Researcher: The target is a DUF7668 domain-containing protein from Asticcacaulis endophyticus: MPLVWKGIFVEIVSRFISGDYALSSRPVGVCEITPDRAEFIAAQIASYGDDLIELSDETWSRSVYVWMDGYWEVIIDLCMKDQGVSDLALLAKIYEGEDEKFIFKVESVYVP

The starting antibody Fv is: VH: QVQLQQSRAELARPGASVKMSCKASGYTFTKYSIQWVKQRPGQALEWIGYILILKGNTKNNQKFKDKATLTADKSSSTAYMQLSSLTSDDSAVYYCARKSRLSVYWGQGTTLTVSS VL: DIVLTQSPAILSVTPGDSVSLSCRASQSVLMVLHWYQQRSHESPRLLITYVTLLASGIPSRFSGNGSGTDFTLNINSVETEDFGMYFCQQTYQHPPTFGGGTKLEIK

Here is the predicted structure of the unmutated complex.
């Protein structure tokens, strides 16, 4: 996982921890999440039965990213207070933008 | 090695209940959910639900809401599924599974036969 | 519930042939589609996850492609151990659902 991508995902998860599931306050290059999708993500995290915490370095050894014709599909196992790295996953797409910049779109959070 | 050992085949009468088990070994039981799947002969697999072992939360397919109850015993590393009000439609093989990113570990299945 | 329709129902081939199995979803499941193999009297076995990601221990003759509603499992140069049932599964929306399967049998 590239260091630039790790940093962006750490910031995304930080917003979820603070209750910003729509990513209304977000890093440059991160897409806002629609209200319906944000509500779904919030419900999935809340129903997991443990508290979401910041991503730890352990998650990166389990994370996967795959080139799909035109974008990267990324899957990151989220970290929970008591469980540590869990099977609750964040799914995202990463697009190449101008000047080697990336665009990040969170697709979902749930137990796949 | 991750292993899921399921309980032996069951024969039950209509209207009865049965409780089958799925004993996990080779990993930290509380770190993963246990999923349950039904397969009738010649039919597609059906997802029943899962249990989050650490705190015992469950999520069930609405189809099985009043049929299947999922529980676990952390001290014995064993997940359970109870099927109630049995009918002939409940005759199937039932699998437990533990999912990870690039692997799914399946139990060997428990066959349930509901006689007339 | 999302319905997955697999075709063909039965595919008869000779070892060494290359084949493609189809899975179509009743609505978009994005890339959240998985492929399983089930041999006679065995538990299911994960082959492909998220359309294209090869599961642990699965040989590279298996591959997948597609997106949205239309997905394919490819088996390049079928081996005798590959005969059995193949199922697709979506986990994009609960409840997760499985396709009806394709039986791969020896010609």
């Amino acid at each position: 996982m590239p260091l630039v991508w790790k940093g962006i995902f750490v910031e995304i998860v930080s917003r979820f921890i603070s209750g910003d599931y729509a990513l209304s306050s977000r890093p440059v290059g991160v897409c806002e999440i629609t209200p319906d999708r944000a509500e779904f993500i919030a419900a999935q995290i809340a129903s997991y039965g443990d508290d979401l915490i910041e991503l730890s370095d352990e998650t990166w050894s389990r994370s996967v990213y795959v080139w799909m014709d035109g974008y990267w599909e990324v899957i990151i196992d989220l970290c929970m207070k008591d469980q540590g790295v869990s099977d609750l996953a964040l799914l995202a797409k990463i697009y190449e933008g101008e000047d080697e910049k990336f665009i990040f779109k969170v697709e979902s959070v749930y137990v796949p | 090695q991750v292993q899921l050992q399921q309980s032996r085949a069951e024969l039950a009468r209509p209207g009865a209940s049965v409780k089958m088990s799925c004993k996990a070994s080779g990993y930290t039981f509380t770190k993963y959910s246990i999923q349950w799947v039904k397969q009738r002969p010649g039919q597609a697999l059906e997802w029943i639900g899962y249990i989050l072992i650490l705190k015992g939360n469950t999520k069930n397919n609405q189809k099985f809401k009043d049929k299947a109850t999922l529980t676990a015993d952390k001290s014995s590393s064993t997940a359970y599924m109870q099927l109630s009000s049995l009918t002939s439609d409940d005759s199937a093989v039932y699998y437990c599974a533990r999912k990870s990113r690039l692997s799914v570990y399946w139990g060997q299945g428990t066959t349930l036969t509901v006689s007339s | 519930d999302i319905v997955l329709t697999q075709s063909p129902a039965i595919l008869s081939v000779t070892p060494g042939d290359s084949v493609s199995l189809s899975c179509r979803a009743s609505q978009s499941v994005l890339m959240v589609l998985h492929w399983y193999q089930q041999r006679s009297h065995e538990s299911p076995r994960l082959l492909i996850t998220y359309v294209t990601l090869l599961a642990s221990g699965i040989p590279s003759r298996f591959s997948g492609n597609g997106s949205g509603t239309d997905f394919t499992l490819n088996i390049n140069s079928v081996e005798t151990e590959d005969f059995g049932m193949y199922f697709c599964q979506q986990t994009y929306q609960h409840p997760p659902t499985f396709g009806g399967g394709t039986k791969l049998e020896i010609k």

How does it sit?

Modeller: The structures and binding effects here are all computed, not measured. Numbering is sequential along each chain; binder residues carry VH or VL, and the rest are the target's. VH meets Tyr48, the loop bearing Asp82, Gln83 and Asp87, and the terminal Val111 and Pro112. VL covers a largely hydrophobic strand surface including Val64, Val66, Ile75, Leu91 and Tyr110. This design is our reference until another beats it.

Researcher: True or false: VL T52P/L53I would favor binding.

Modeller: False; predicted binding is about the same. VL residue 52 trades Met68 for Val66, while VL Ile53 keeps the leucine's contacts with Val64 and Val66.

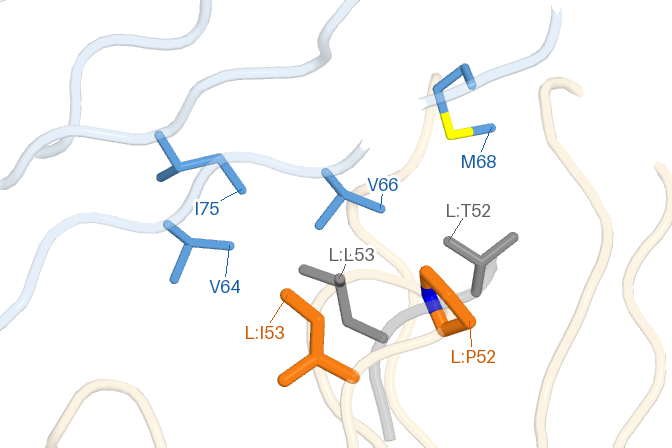
VL T52P/L53I near Val64, Val66 and Met68, with old side chains gray, new ones orange and target residues blue. Dashes in these pictures mark polar contacts in a single prediction; some don't hold up in repeat predictions, and the text doesn't count them.

Researcher: What's VH K31Y/L52F likely to do to binding?

Modeller: Likely diminish it greatly. VH Lys31's backbone hydrogen-bonds to Gln83 and VH Leu52 rests on Tyr48, but with both aromatic replacements the binder cannot be placed reliably.

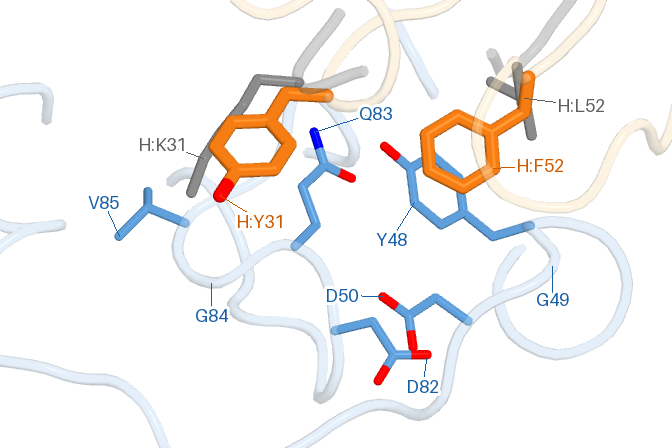
VH K31Y/L52F near Tyr48 and Gln83.

Researcher: Is VH R101Q with VL Y92F worse than the reference?

Modeller: No, it is predicted to be equivalent. VH Gln101 keeps Val64, adds Ile75 and hydrogen-bonds to Asp77. VL Phe92, lacking the hydroxyl, exchanges a hydrogen bond to Arg37 for packing against Phe40.

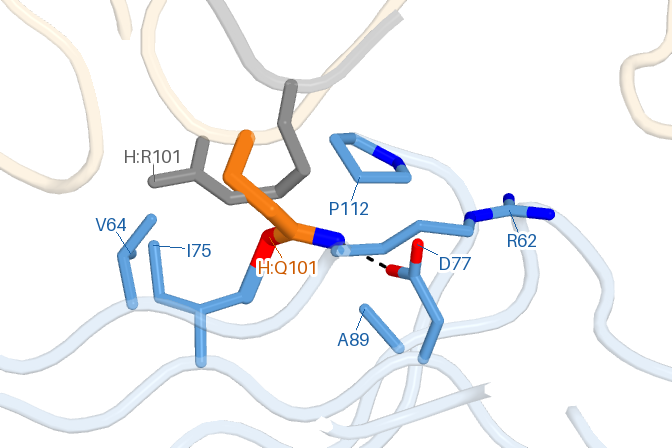
VH R101Q near Val64, Ile75 and Asp77.

Researcher: True or false: VH Y32H/L54F would favor binding.

Modeller: True in the predictions, and it becomes the reference. VH Phe54 keeps Asp82 and Gln83 and also reaches Asp50, while VH residue 32 only grazes the target either way. Broader packing, including gains by VL, may outweigh the loss of hydrogen bonds to Gln83 and VH Lys55's salt bridge to Asp82.

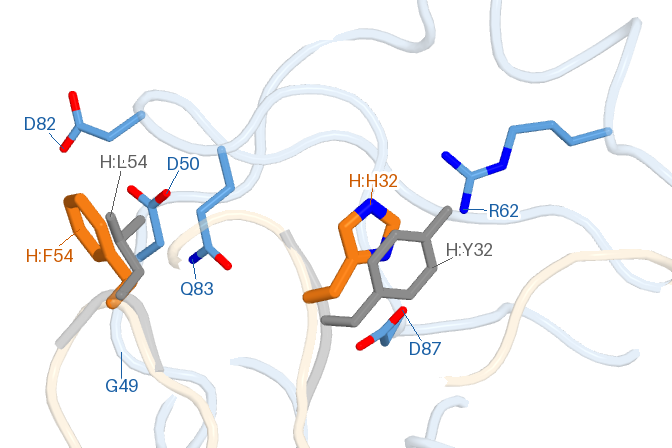
VH Y32H/L54F near Asp50, Asp82, Gln83 and Asp87.

Researcher: What should VH Y50F/L52S do to binding?

Modeller: Likely diminish it. The two positions still touch Val111 and Tyr48 respectively, but VH Phe54 loses Asp50. Small, polar serine may cover the Tyr48 ring less well than leucine.

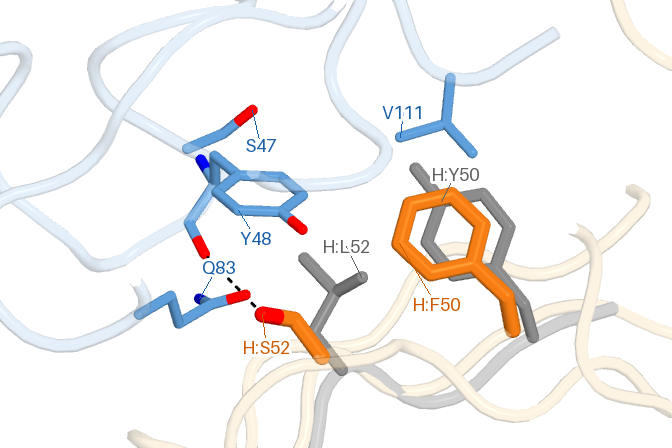
VH Y50F/L52S near Tyr48 and Val111.

Researcher: Is VH K31Y with VL Y92I worse at binding?

Modeller: Yes, predicted to be far worse. In the reference, VH Lys31 touches Gln83, and VL Tyr92 meets Leu91 and Tyr110; the variant has no dependable pose. Both designs containing VH K31Y fare badly, which casts suspicion on it without isolating it.

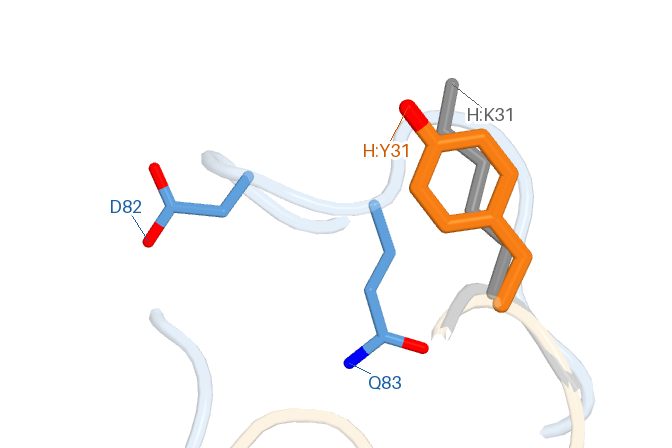
VH K31Y near Asp82 and Gln83.

Researcher: True or false: VH L52Y with VL L53I would favor binding.

Modeller: False; it is expected to disfavor binding. VH Tyr52 keeps Tyr48 and adds Val111, but VL Ile53 loses Val66, and VH Ser33 loses its backbone hydrogen bond to Asp87.

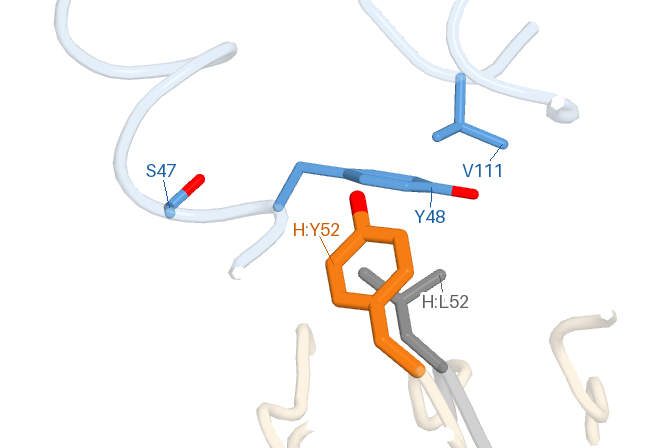
VH L52Y near Tyr48 and Val111.

Researcher: What's VL L30Y/M31L likely to do?

Modeller: Likely weaken binding sharply. VL Leu30 lies against Glu73 and Lys93, and VL Met31 against Met68, Glu73 and Ile75. The altered complex is too uncertain for its contacts to explain the drop.

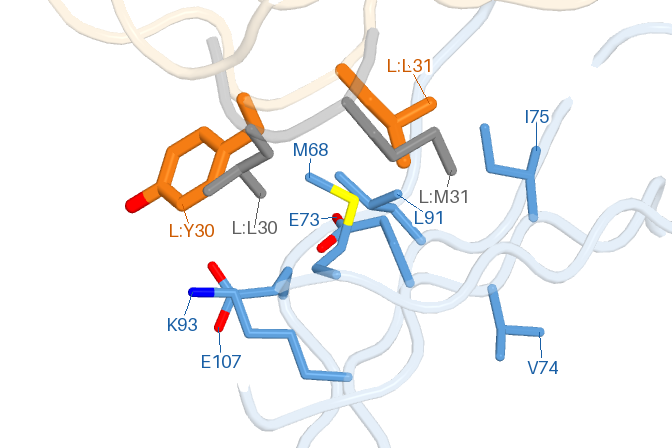
VL L30Y/M31L near Met68, Glu73, Ile75 and Lys93.

Researcher: Is VL M31L/L53I worse than the reference?

Modeller: Yes, modelled binding is worse. VL residue 31 loses Ile75, and VL residue 53 loses Val66. Branched leucine may lack methionine's reach across the strands.

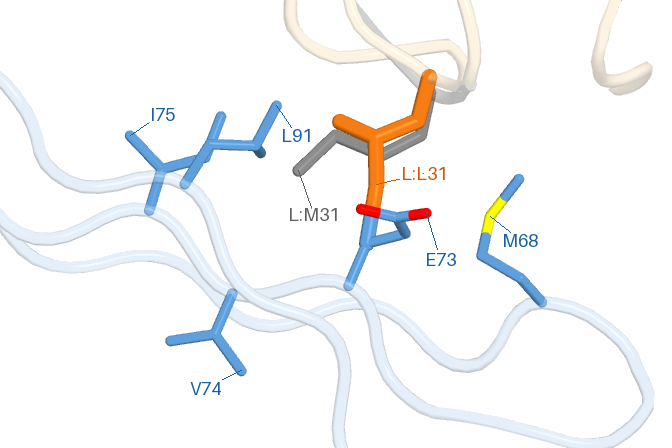
VL M31L near Met68, Glu73 and Ile75.

Researcher: True or false: VL V32N/P96H would favor binding.

Modeller: True, by a large predicted margin, making it the new reference. Where VL Val32 touches Leu91, asparagine packs against Tyr110 and hydrogen-bonds to it. VL Pro96 has no steady contact, whereas histidine bonds to Val111's backbone and rests on Pro112. Both changes plausibly help by supplying polar partners for the target's C-terminal end.

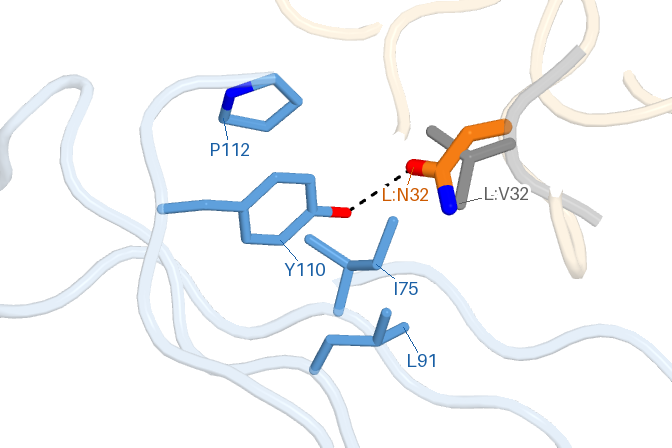
VL V32N near Leu91 and Tyr110.

Researcher: What's VH S33A/K55N likely to do to binding?

Modeller: Likely enhance it, so both changes carry forward. VH Ala33 gives up serine's side-chain hydrogen bond to Asp87 but keeps the backbone one. VH Lys55 merely touches Gly49, while asparagine's amide bonds to the backbone of Tyr48 and Gly49. That may settle VH Phe54, which gains Tyr48 and regains Asp50.

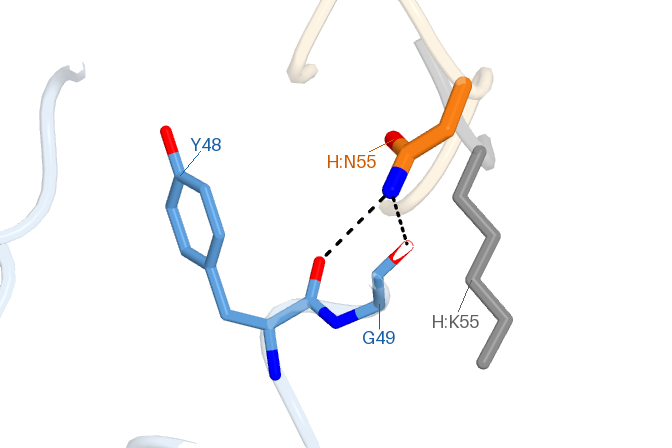
VH K55N near Tyr48 and Gly49.

Researcher: Is VH Y50W/R101K worse at binding?

Modeller: No, it is computed to be equivalent. VH Trp50 still covers Val111. VH Lys101 preserves the positive charge and the contacts with Arg62, Ser63 and Val64, adding a hydrogen bond to Ser61's backbone. The reference stays.

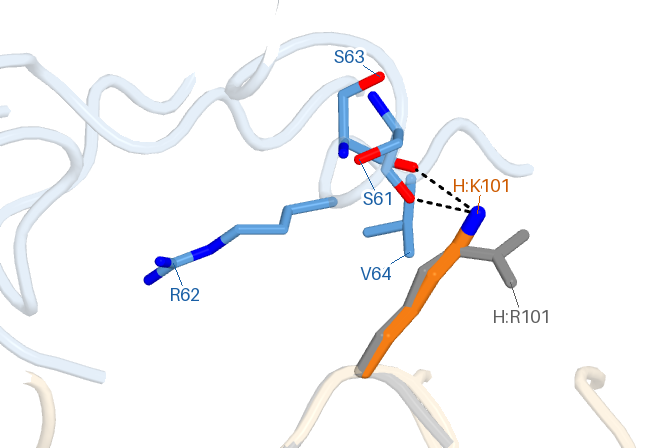
VH R101K near Ser61, Arg62, Ser63 and Val64.

Researcher: True or false: VH F54Y with VL L30S would favor binding.

Modeller: False; predicted binding weakens. VH Tyr54 keeps Gln83 but loses Tyr48, Asp50 and Asp82. VL Ser30 hydrogen-bonds to Glu73 in place of leucine's packing against Leu91, Lys93 and Glu107. Either loss could be responsible.

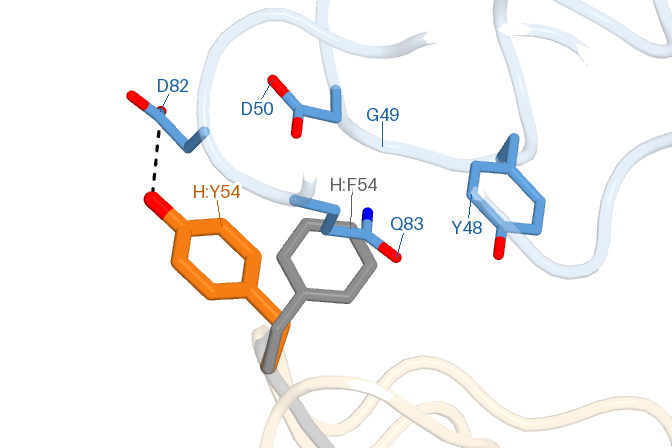
VH F54Y near Tyr48, Asp50, Asp82 and Gln83.

Researcher: What would VH A33S/F54L do to binding?

Modeller: Likely diminish it. VH Ser33 recovers its side-chain bond to Asp87, but VH Leu54 no longer reaches Tyr48 or Asp50, and VH Arg101 loses its bond to Ser63.

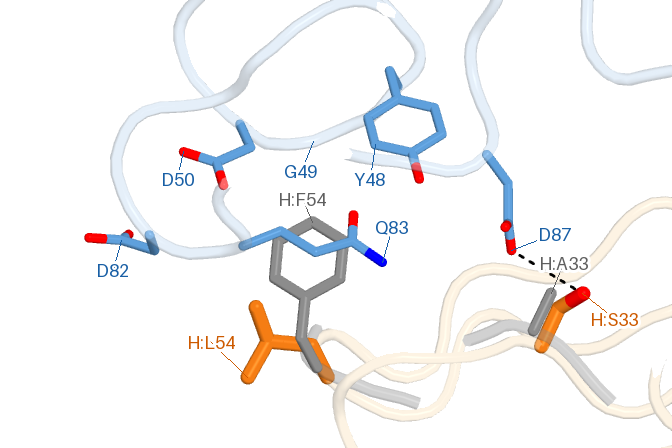
VH A33S/F54L near Tyr48, Asp50 and Asp87.

Researcher: Is VH R101Y with VL Y92A worse than the reference?

Modeller: Yes, far worse by prediction. The changes remove an arginine engaging Arg62 through Val64 and a ring lying on Leu91. No trustworthy arrangement emerges to show which matters more.

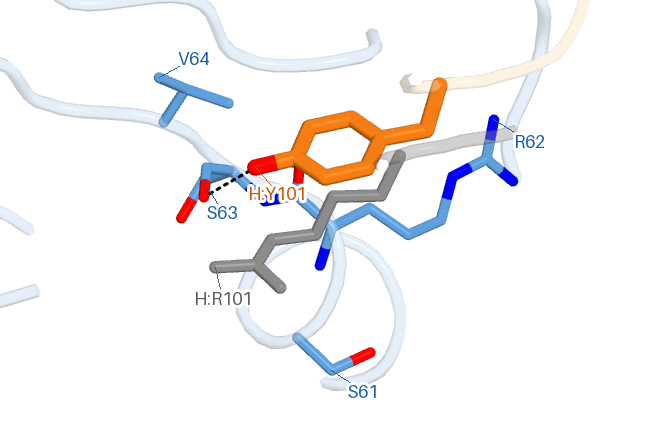
VH R101Y near Arg62, Ser63 and Val64.

Researcher: True or false: VL Y50R/L53F would favor binding.

Modeller: False; it is expected to disfavor binding strongly. The pair still touches Val64, Val66 and Ile75, so its contacts explain little, although VH Arg101 loses Ser63 and VL Met31 loses Leu91. A charge or a bulkier ring may suit this hydrophobic patch poorly.

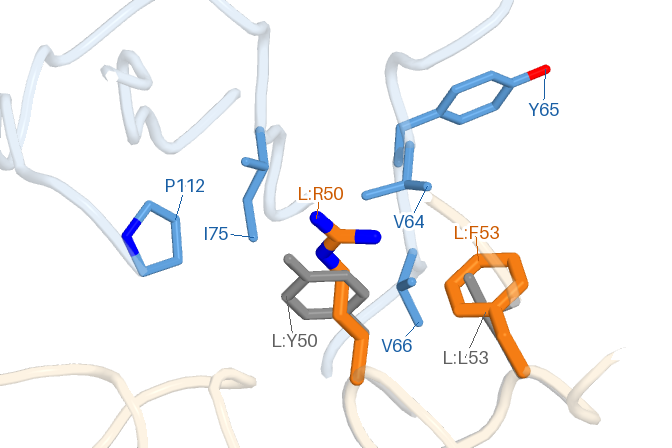
VL Y50R/L53F near Val64, Val66 and Ile75.

Researcher: What's VH Y50L/F54M likely to do to binding?

Modeller: Likely nothing much. VH Leu50 keeps Val111, while VH Met54 retains only Asp82 and Gln83. Leucine there makes the same contacts, so losing Tyr48 and Asp50 need not be costly by itself.

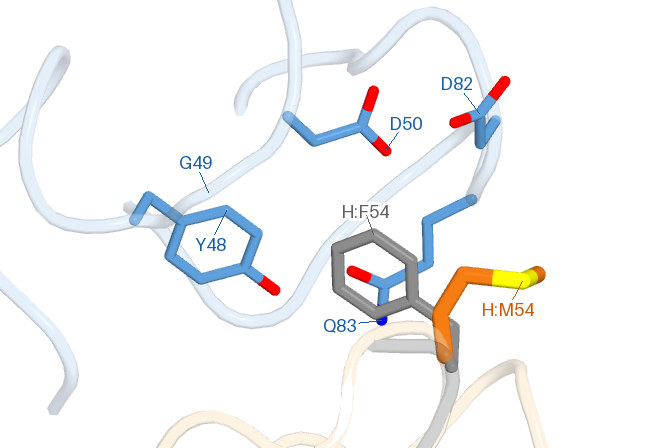
VH F54M near Tyr48, Asp50, Asp82 and Gln83.

Researcher: Is VL M31F/N32F worse at binding?

Modeller: Yes, it is predicted to be worse. Both rings find hydrophobic partners, including Ile75, but VL residue 31 loses its backbone hydrogen bond to Glu73, and VL residue 32 its bond to Tyr110. The new packing apparently does not compensate.

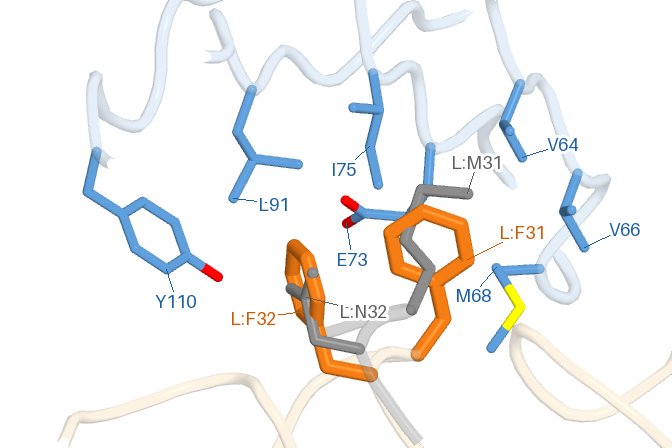
VL M31F/N32F near Glu73, Ile75 and Tyr110.

Researcher: Which design is best overall?

Modeller: The one combining VH Y32H/S33A/L54F/K55N with VL V32N/P96H, predicted to bind far better than the start, with a confidently modelled interface: VH: QVQLQQSRAELARPGASVKMSCKASGYTFTKHAIQWVKQRPGQALEWIGYILIFNGNTKNNQKFKDKATLTADKSSSTAYMQLSSLTSDDSAVYYCARKSRLSVYWGQGTTLTVSS VL: DIVLTQSPAILSVTPGDSVSLSCRASQSVLMNLHWYQQRSHESPRLLITYVTLLASGIPSRFSGNGSGTDFTLNINSVETEDFGMYFCQQTYQHPHTFGGGTKLEIK

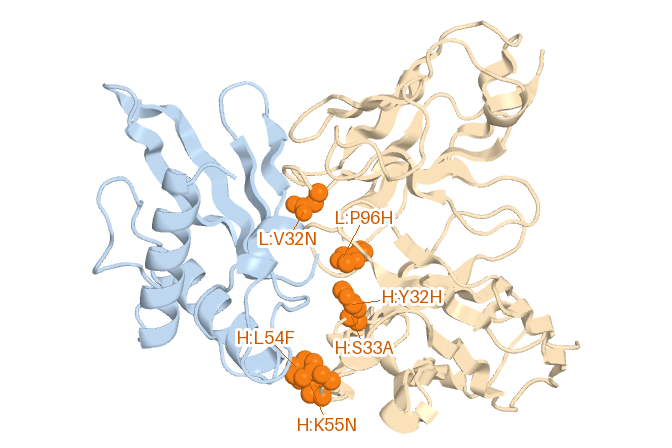
The final complex, target pale blue and binder pale orange, with side chains that differ from the start as orange spheres.

Researcher: What does this target want from a binder?

Modeller: The changes come in pairs, so single-position preferences are inferences. The predictions favor hydrogen-bonding side chains facing Tyr110 through Pro112, namely VL Asn32 and VL His96, and VH Asn55 against the backbone of Tyr48 and Gly49. Over the strands they favor uncharged packing from VL Leu30, Met31, Tyr50 and Leu53, with an aromatic ring at VL position 92. VH Leu52 suits Tyr48, and VH Phe54 spans the Asp50 and Asp82 loops, though methionine is tolerated there. VH position 50 accepts several hydrophobic side chains, and VH position 101 accepts long polar ones.

They argue against designs with tyrosine at VH positions 31, 54 or 101, leucine or phenylalanine at VL position 31, an aliphatic residue at VL position 92, or VL Y50R/L53F over the hydrophobic patch.